Q: The target is a nuclear transport factor 2 family protein from Reichenbachiella sp.

Target sequence: MNINEIAEKLAAYCREGNWSGAQEALYAENAVSLEPAGAPNERTEGLEAIKKKGEDFDKMIEKVHSVKISEPLVADRFFTLTTFMEADFIGMGKITMEEVCVYEVADGKIVKEQFFYTPAPQG

Starting nanobody, numbered sequentially along the chain: QVQLQESGGGLVQPGGSLRLSCAASGSIFSINAMGWYRQAPGKQREPVAISAEGREPRYAEPVKGRFTISRDNAQNKVYLQMNSLKPEDTAVYYCWLVWLPRITQSWGQGTQVTVSS

Predicted structure:
Amino acid sequence: MNINEIAEKLAAYCREGNWSGAQEALYAENAVSLEPAGAPNERTEGLEAIKKKGEDFDKMIEKVHSVKISEPLVADRFFTLTTFMEADFIGMGKITMEEVCVYEVADGKIVKEQFFYTPAPQG
Amino acid sequence: QVQLQESGGGLVQPGGSLRLSCAASGSIFSINAMGWYRQAPGKQREPVAISAEGREPRYAEPVKGRFTISRDNAQNKVYLQMNSLKPEDTAVYYCWLVWLPRITQSWGQGTQVTVSS
């Protein structure tokens, strides 16, 4: 599967809210997930751990209001997209999240995902 | 790495009081929710009290009126005042935090609370 096919399939999974399906179909077993420097879960190694991170996130959702996924942009062995989500979270009410996602592909699989966003101000 | 430091557990007689405390360090990211979960032997971990930004505290039904959660946002600390303790409150109590914007959960290692006559 070439990188353009992987990018299109990932975006389609994400638009359906099916991140777990994307991870199962498109990720290498030794894939790495990176959050911004200083984040509490800055680095997650391995597909099983990445799936667990997603499961823990899903358990916090009470109701999804909106999900918007950009078209992918591909260059070399990387592709990027932006995501937007608005949802109610357990005990916290409605929260919006927006990020740039960068993916690295090797041997027909996603081997790295990296997320970019700024910390929310306190208070 | 985020670090959570819990304190205040111990052994207490029925009707007694304890105050649990938890401090968070190691991240520049903001905390939206802070709280306490507990796990009794042979049971699933359950929420006890949750304090989220801009919302009234929420309590599990068995502890309403007896437990009070409070937080110090400047120091990233959360407290649980436990009054009128019952044997049924015996459990390991876990500090729980939710970081923004990724809704990331962090857990303490737990502190034992034992209510026994």
């Amino acid at each position: 599967m070439n990188i353009n096919e992987i990018a299109e399939k990932l975006a389609a999974y994400c638009r359906e809210g099916n991140w777990s399906g994307a991870q199962e179909a498109l990720y290498a077993e030794n894939a790495v997930s990176l959050e911004p420097a200083g984040a509490p879960n800055e680095r997650t190694e391995g597909l099983e751990a990445i799936k667990k991170k997603g499961e823990d996130f899903d358990k916090m959702i009470e109701k999804v209001h909106s999900v918007k996924i950009s078209e992918p942009l591909v260059a070399d062995r990387f592709f990027t997209l932006t995501t937007f989500m608005e949802a109610d979270f357990i005990g916290m009410g409605k929260i919006t999240m927006e990020e740039v996602c960068v993916y690295e592909v090797a041997d027909g699989k996603i081997v790295k995902e990296q997320f970019f966003y700024t910390p929310a101000p306190q208070g | 790495q985020v670090q959570l430091q819990e304190s205040g557990g111990g052994l207490v007689q029925p009707g007694g009081s304890l105050r649990l405390s938890c401090a968070a360090s190691g991240s520049i990211f903001s905390i939206n929710a802070m709280g306490w979960y507990r796990q009794a032997p042979g049971k699933q971990r359950e929420p006890v009290a949750i304090s989220a930004e801009g919302r009234e505290p929420r309590y599990a039904e068995p502890v309403k009126g007896r437990f009070t959660i409070s937080r110090d946002n400047a120091q990233n600390k959360v407290y649980l005042q436990m009054n009128s303790l019952k044997p049924e409150d015996t459990a390991v109590y876990y500090c729980w935090l939710v970081w923004l914007p990724r809704i990331t959960q962090s857990w303490g290692q737990g502190t034992q609370v034992t209510v026994s006559s």

A: All structures and binding changes here are computed predictions, unconfirmed by measurement.

Q: What does F29S/I103E in the binder do to affinity?

A: It reduces predicted affinity, so the starting sequence remains the working design. In CDR1, F29 lies against target P36, G38, A39, Y117 and P119. In CDR3, I103 sits among target F57, M60, F89, M92, I95 and M97. The variant has no reliable pose. Polar side chains plausibly suit these largely nonpolar surfaces poorly, but this step cannot separate the two changes.

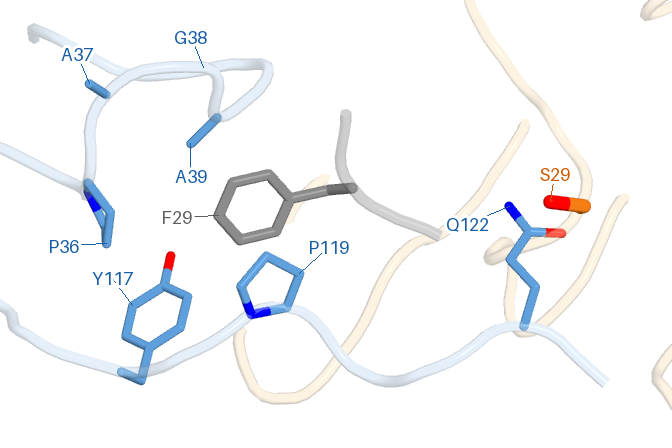
F29S is overlaid on the earlier pose near target P36, Y117 and P119, with the old side chain gray, the new one orange and target residues blue. Only one of the repeated predictions is pictured each time, with dashes for its possible hydrogen bonds; the text follows the consensus of the predictions, so the two can differ.

Q: Is F29L bad news for binding?

A: Yes, predicted binding suffers, and F29 stays. Leucine is still hydrophobic, so the size or flat face of the ring may matter against target P36, Y117 and P119. That is an inference, since the variant cannot be placed with confidence.

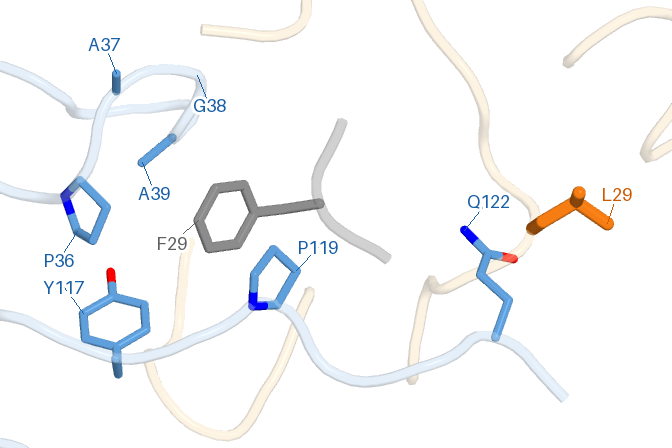
F29L is overlaid on the earlier pose beside target P36, G38, Y117 and P119.

Q: Does S27D/I103V make the nanobody bind better?

A: No, it is predicted to bind worse and is dropped. Binder S27 hydrogen-bonds to the backbone of target G38, and aspartate replaces its hydroxyl with a charged group. Valine shortens binder I103 in the hydrophobic patch around target F89. With the new pose uncertain, neither change can be singled out.

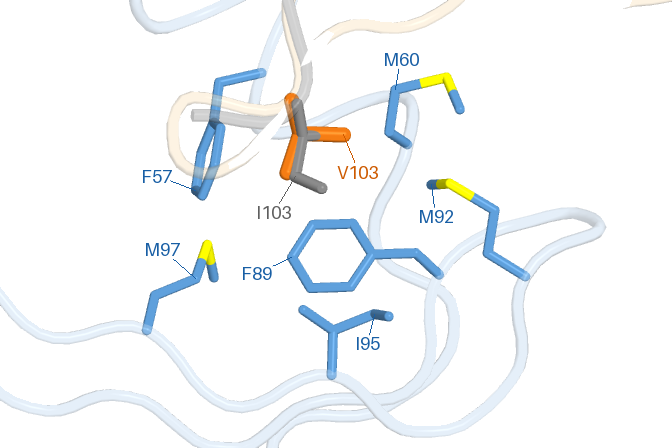
I103V is shown among target F57, M60, F89, M92, I95 and M97.

Q: Should I expect R102Y/S106I to leave binding intact, or change it?

A: Expect a change for the worse, so neither is kept. In CDR3, R102 forms salt bridges with target E35 and E99, while S106 only grazes target P40. No dependable pose emerges. Tyrosine cannot supply the positive charge, which is a plausible cause, though S106I may contribute.

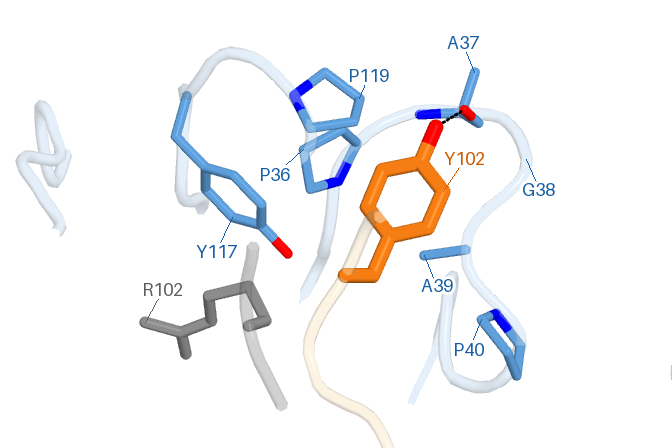
R102Y is shown with target P36, P40, Y117 and P119.

Q: Say whether W99Q raises binding.

A: It does in the prediction, and it enters the working design. Both side chains at this CDR3 position rest on target P40. Elsewhere, binder F29, S30 and I50 gain contact with target T118, P119 and G91, respectively. Binder V2 leaves target P40, S30 leaves target Q122, and S27 loses its hydrogen bond. A smaller, polar residue may let the binder settle differently.

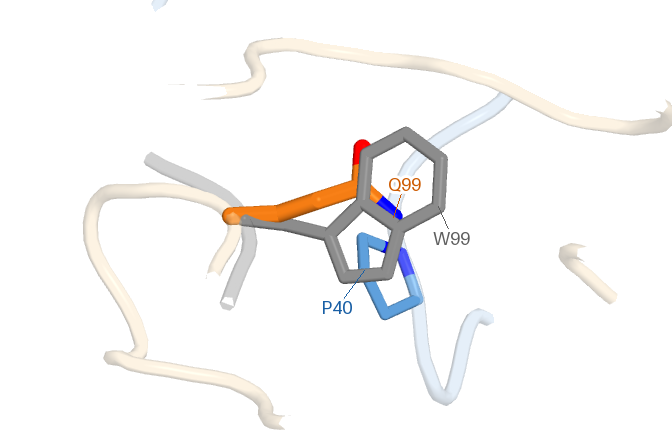
W99Q is shown beside target P40.

Q: What would you expect I103A to do to binding strength?

A: Probably strengthen it, and it is carried forward. Alanine keeps contact with target M60 and F89 but gives up F57, M92 and M97. Meanwhile, binder V98 reaches target M60, and binder L100 reaches target M92. Removing bulk may let neighboring CDR3 residues move in, so even a hydrophobic patch need not favor the larger side chain.

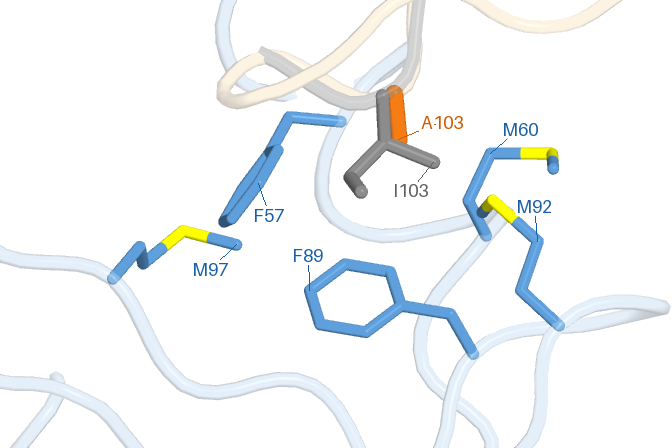
I103A is shown with target F57, M60, F89, M92 and M97.

Q: What does E56P/L100I do to affinity?

A: It raises computed affinity, and both changes join the working design. Position 56 in CDR2 has no lasting target contact before or after. In CDR3, I100 keeps leucine's contact with target M92 but loses I95. Binder S27 regains its bond to target G38, while binder A52 leaves target M92. The contacts do not clearly explain the gain, although proline or a beta-branched residue could steady a loop.

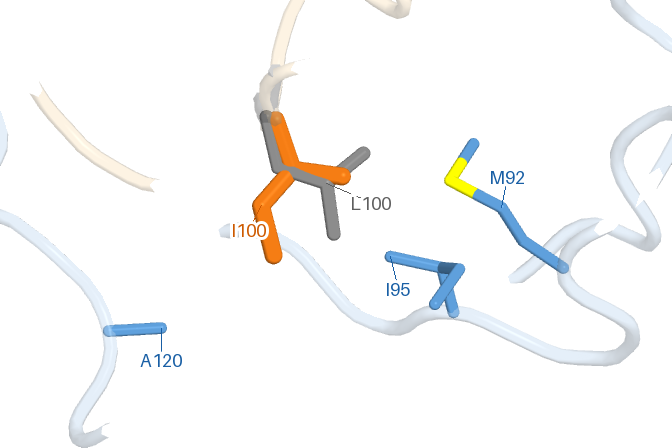
L100I is shown near target M92, I95 and A120.

Q: Is T104V/Q105E bad news for binding?

A: No, predicted binding rises, and both CDR3 changes are kept. Valine touches target P40 as threonine does, and glutamate takes over from glutamine against target M60. Swapping a hydroxyl for a methyl may suit the proline ring, and a negative charge might suit nearby target K59. No such salt bridge is modelled, however, and neither change is isolated.

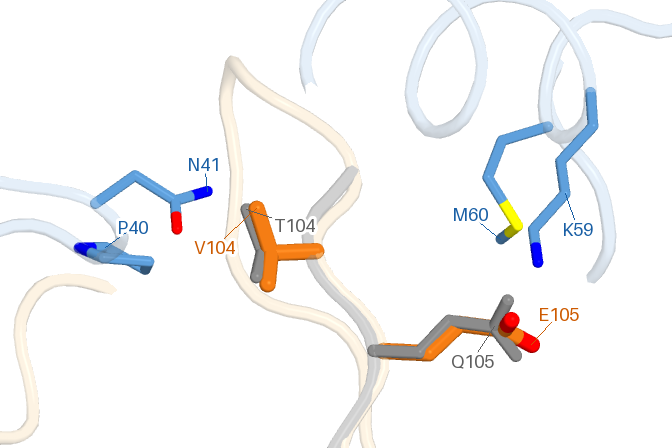
T104V/Q105E is shown with target P40, N41, K59 and M60.

Q: Does N32Y/P101Y make the nanobody bind better?

A: No, it is predicted to bind far worse and is discarded. In CDR1, Y32 keeps target M92 and adds I95. In CDR3, Y101 keeps target M97 and Y117 and adds E98, including a hydrogen bond to its backbone. But binder V98 loses target M60, binder I100 trades target M92 for I95, and binder R102 approaches the like charge of target K53. The added bulk may disturb the surrounding fit.

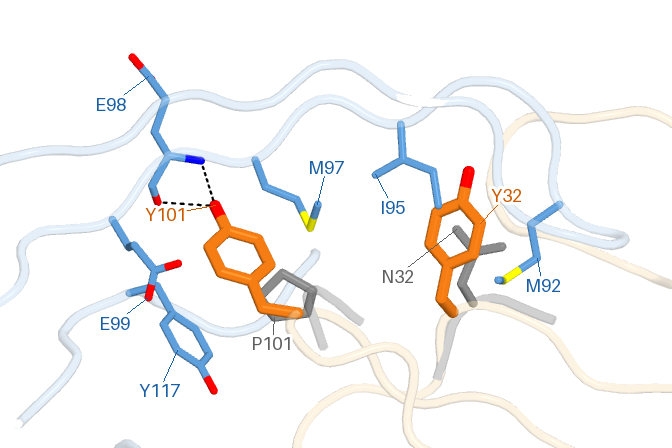
N32Y/P101Y is shown with target M92, I95, M97, E98 and Y117.

Q: Should I expect A33R/P101R to leave binding intact?

A: No, expect a large change for the worse, so the working design stands. A33 in CDR1 touches target M92, and binder P101 lies against target M97 and Y117. Long, charged arginines may fit badly in these nonpolar spots, but there is no trustworthy pose to show which matters.

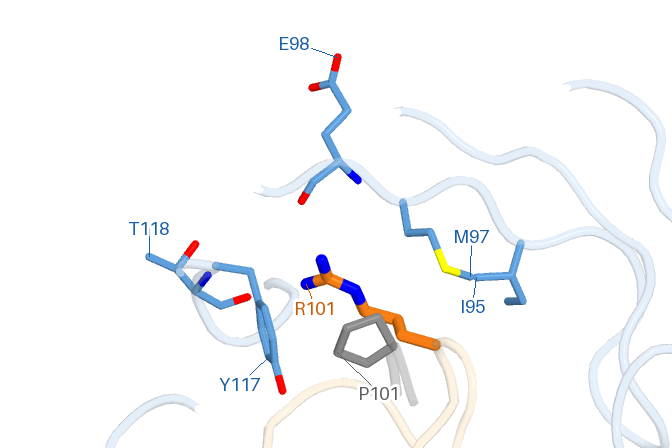
P101R is overlaid on the earlier pose near target I95, M97 and Y117.

Q: Say whether Q99L raises binding.

A: It doesn't; predicted binding falls sharply, and Q99 stays. Leucine still meets target P40, but binder F29 loses target P36 and T118, and binder S30 loses target P119. Glutamine outperforms both tryptophan and leucine, suggesting that a polar residue here helps seat CDR1.

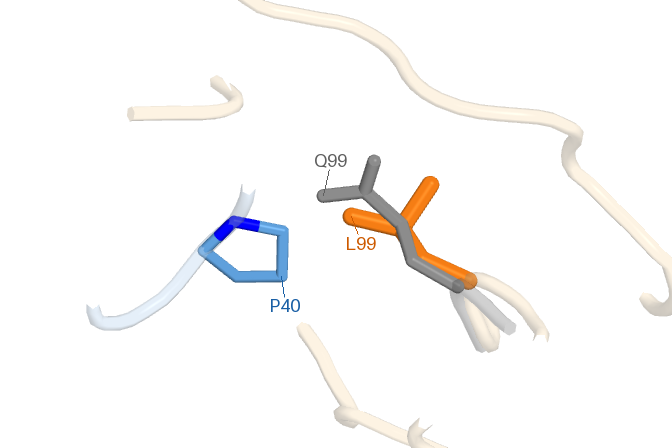
Q99L is shown next to target P40.

Q: What would you expect V104A to do to binding strength?

A: Probably weaken it, so valine is retained. Alanine still touches target P40, but presumably covers less of the ring than valine's branched side chain does.

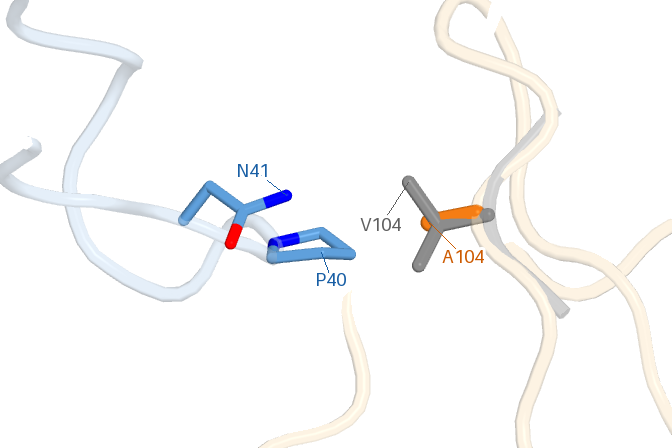
V104A is shown beside target P40 and N41.

Q: What does F29Y/Q99L do to affinity?

A: It greatly reduces modelled affinity and is not adopted. Binder Y29 holds target A39 and P119 but loses P36, G38, Y117 and T118, while L99 stays on target P40. Binder S30 loses target P119, and binder R55 and I100 lose their hydrogen bond and packing, respectively, with target M92. Q99L is very harmful alone, so tyrosine's share is unclear.

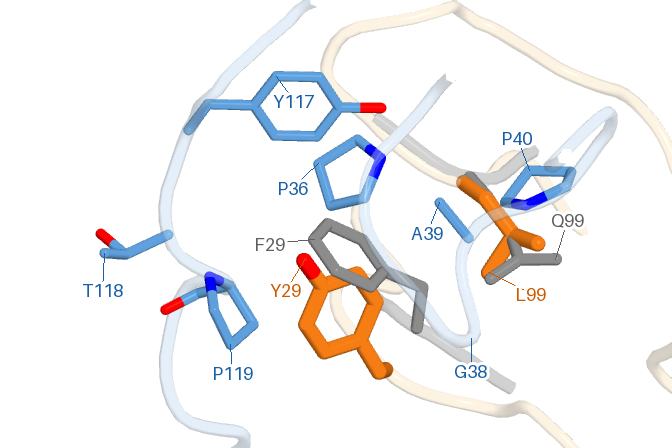
F29Y/Q99L is shown with target P36, A39, P40, Y117 and P119.

Q: Is F29S on its own bad news for binding?

A: Yes, predicted binding suffers badly, and F29 remains. Its ring spans two target loop segments, touching P36, G38 and A39 on one side and Y117 through P119 on the other. Serine merely brushes target A120, and binder S30 also loses target P119. As with leucine, the likely problem is the missing broad ring.

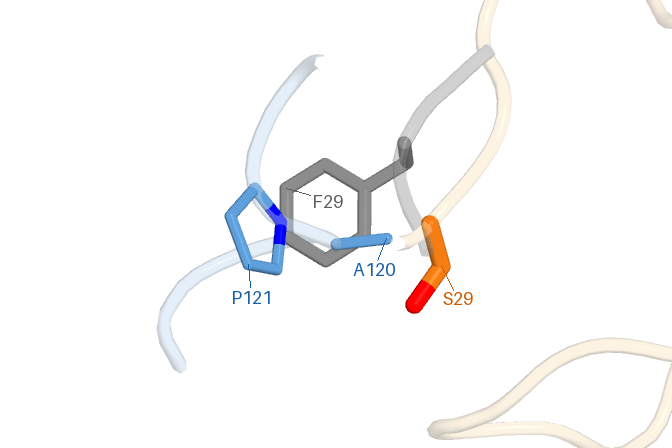
F29S is shown near target A120 and P121, with the old binder overlaid on the new pose.

Q: Does R102Y/V104L make the nanobody bind better?

A: No, computed binding is far worse, and both are left out. Tyrosine removes the charge that pairs with target E35 and E99, and leucine adds bulk where valine meets target P40. The pose is unresolved. Both steps containing R102Y lose ground, which points toward the salt bridges, though neither tests it alone.

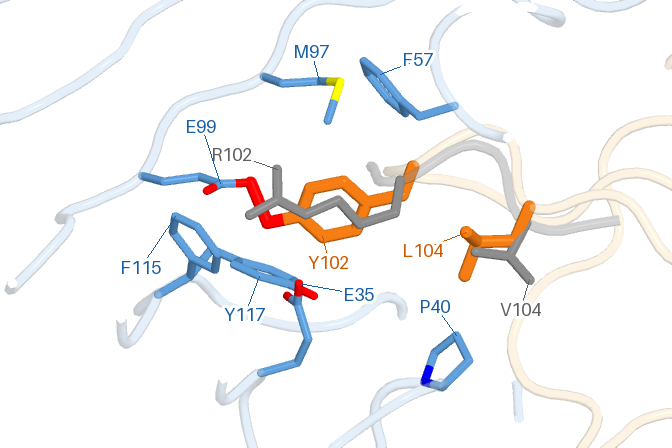
R102Y/V104L is shown with target E35, P40, E99 and F115.

Q: Should I expect S27T to leave binding intact, or change it?

A: Expect it to stay about the same, so the working design keeps serine. Threonine rests against target G38 instead of hydrogen-bonding to its backbone, and binder S30 loses target P119. That hydrogen bond appears dispensable, as W99Q also suggests.

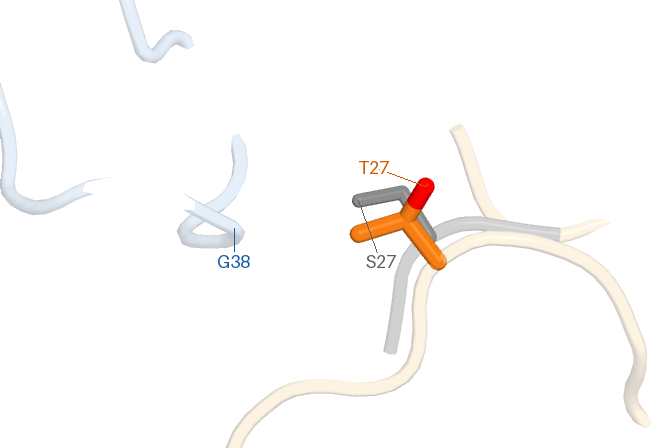
S27T is shown beside target G38.

Q: Say whether E105G raises binding.

A: It doesn't; predicted binding drops steeply, and E105 is kept. Glycine removes the side chain lying against target M60 and may make CDR3 too flexible. Without a credible pose, these explanations cannot be told apart.

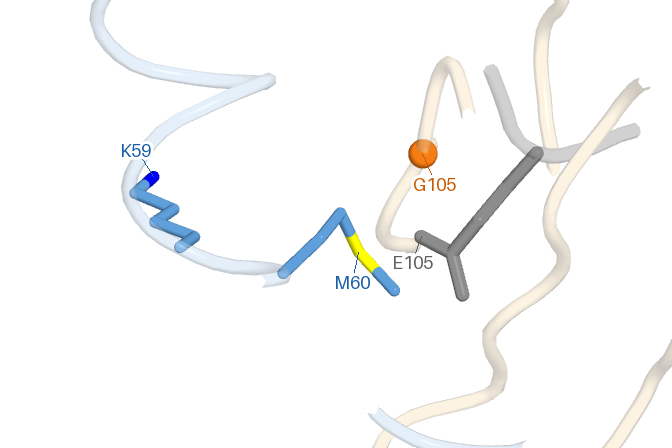
E105G is shown with target K59 and M60.

Q: Which design comes out best overall?

A: The one carrying E56P/W99Q/L100I/I103A/T104V/Q105E. It is predicted to bind far better than the start, with a confidently modelled interface.

Its sequence is: QVQLQESGGGLVQPGGSLRLSCAASGSIFSINAMGWYRQAPGKQREPVAISAEGRPPRYAEPVKGRFTISRDNAQNKVYLQMNSLKPEDTAVYYCWLVQIPRAVESWGQGTQVTVSS

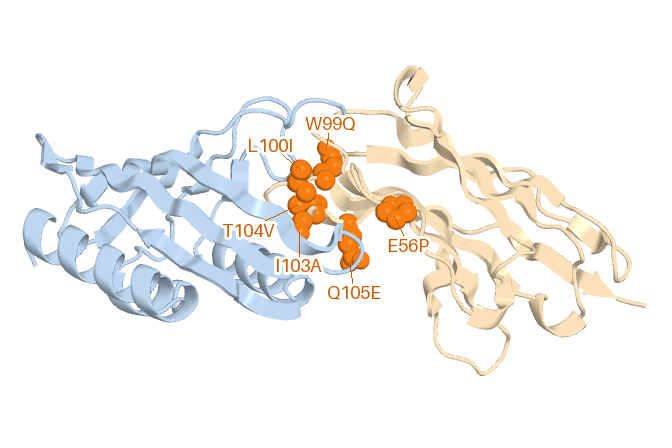
The whole final complex shows the target in pale blue and the binder in pale orange, with side chains that differ from the start as orange spheres.

Q: What does this target want from a binder?

A: The predictions favor phenylalanine at binder position 29, bridging the target loops around P36 and P119, and arginine at 102, pairing with target E35 and E99. They favor compact nonpolar residues at binder A33, V98, I100, P101 and A103, spread over target M60, F89, M92 and M97. Against target P40, they prefer polar glutamine at binder 99 and medium-sized valine at 104, while glutamate at 105 supplies a side chain for target M60. Binder S30 and R55 add hydrogen bonds to the target backbone.

They argue against shrinking binder F29 or V104, putting leucine or tryptophan at 99, and using glycine at 105. Less certainly, because the changes come in pairs, they disfavor removing the charge at 102 or adding bulk at 32, 33 and 101. Extra contacts at one position appear to be worth little if they unseat the neighbors.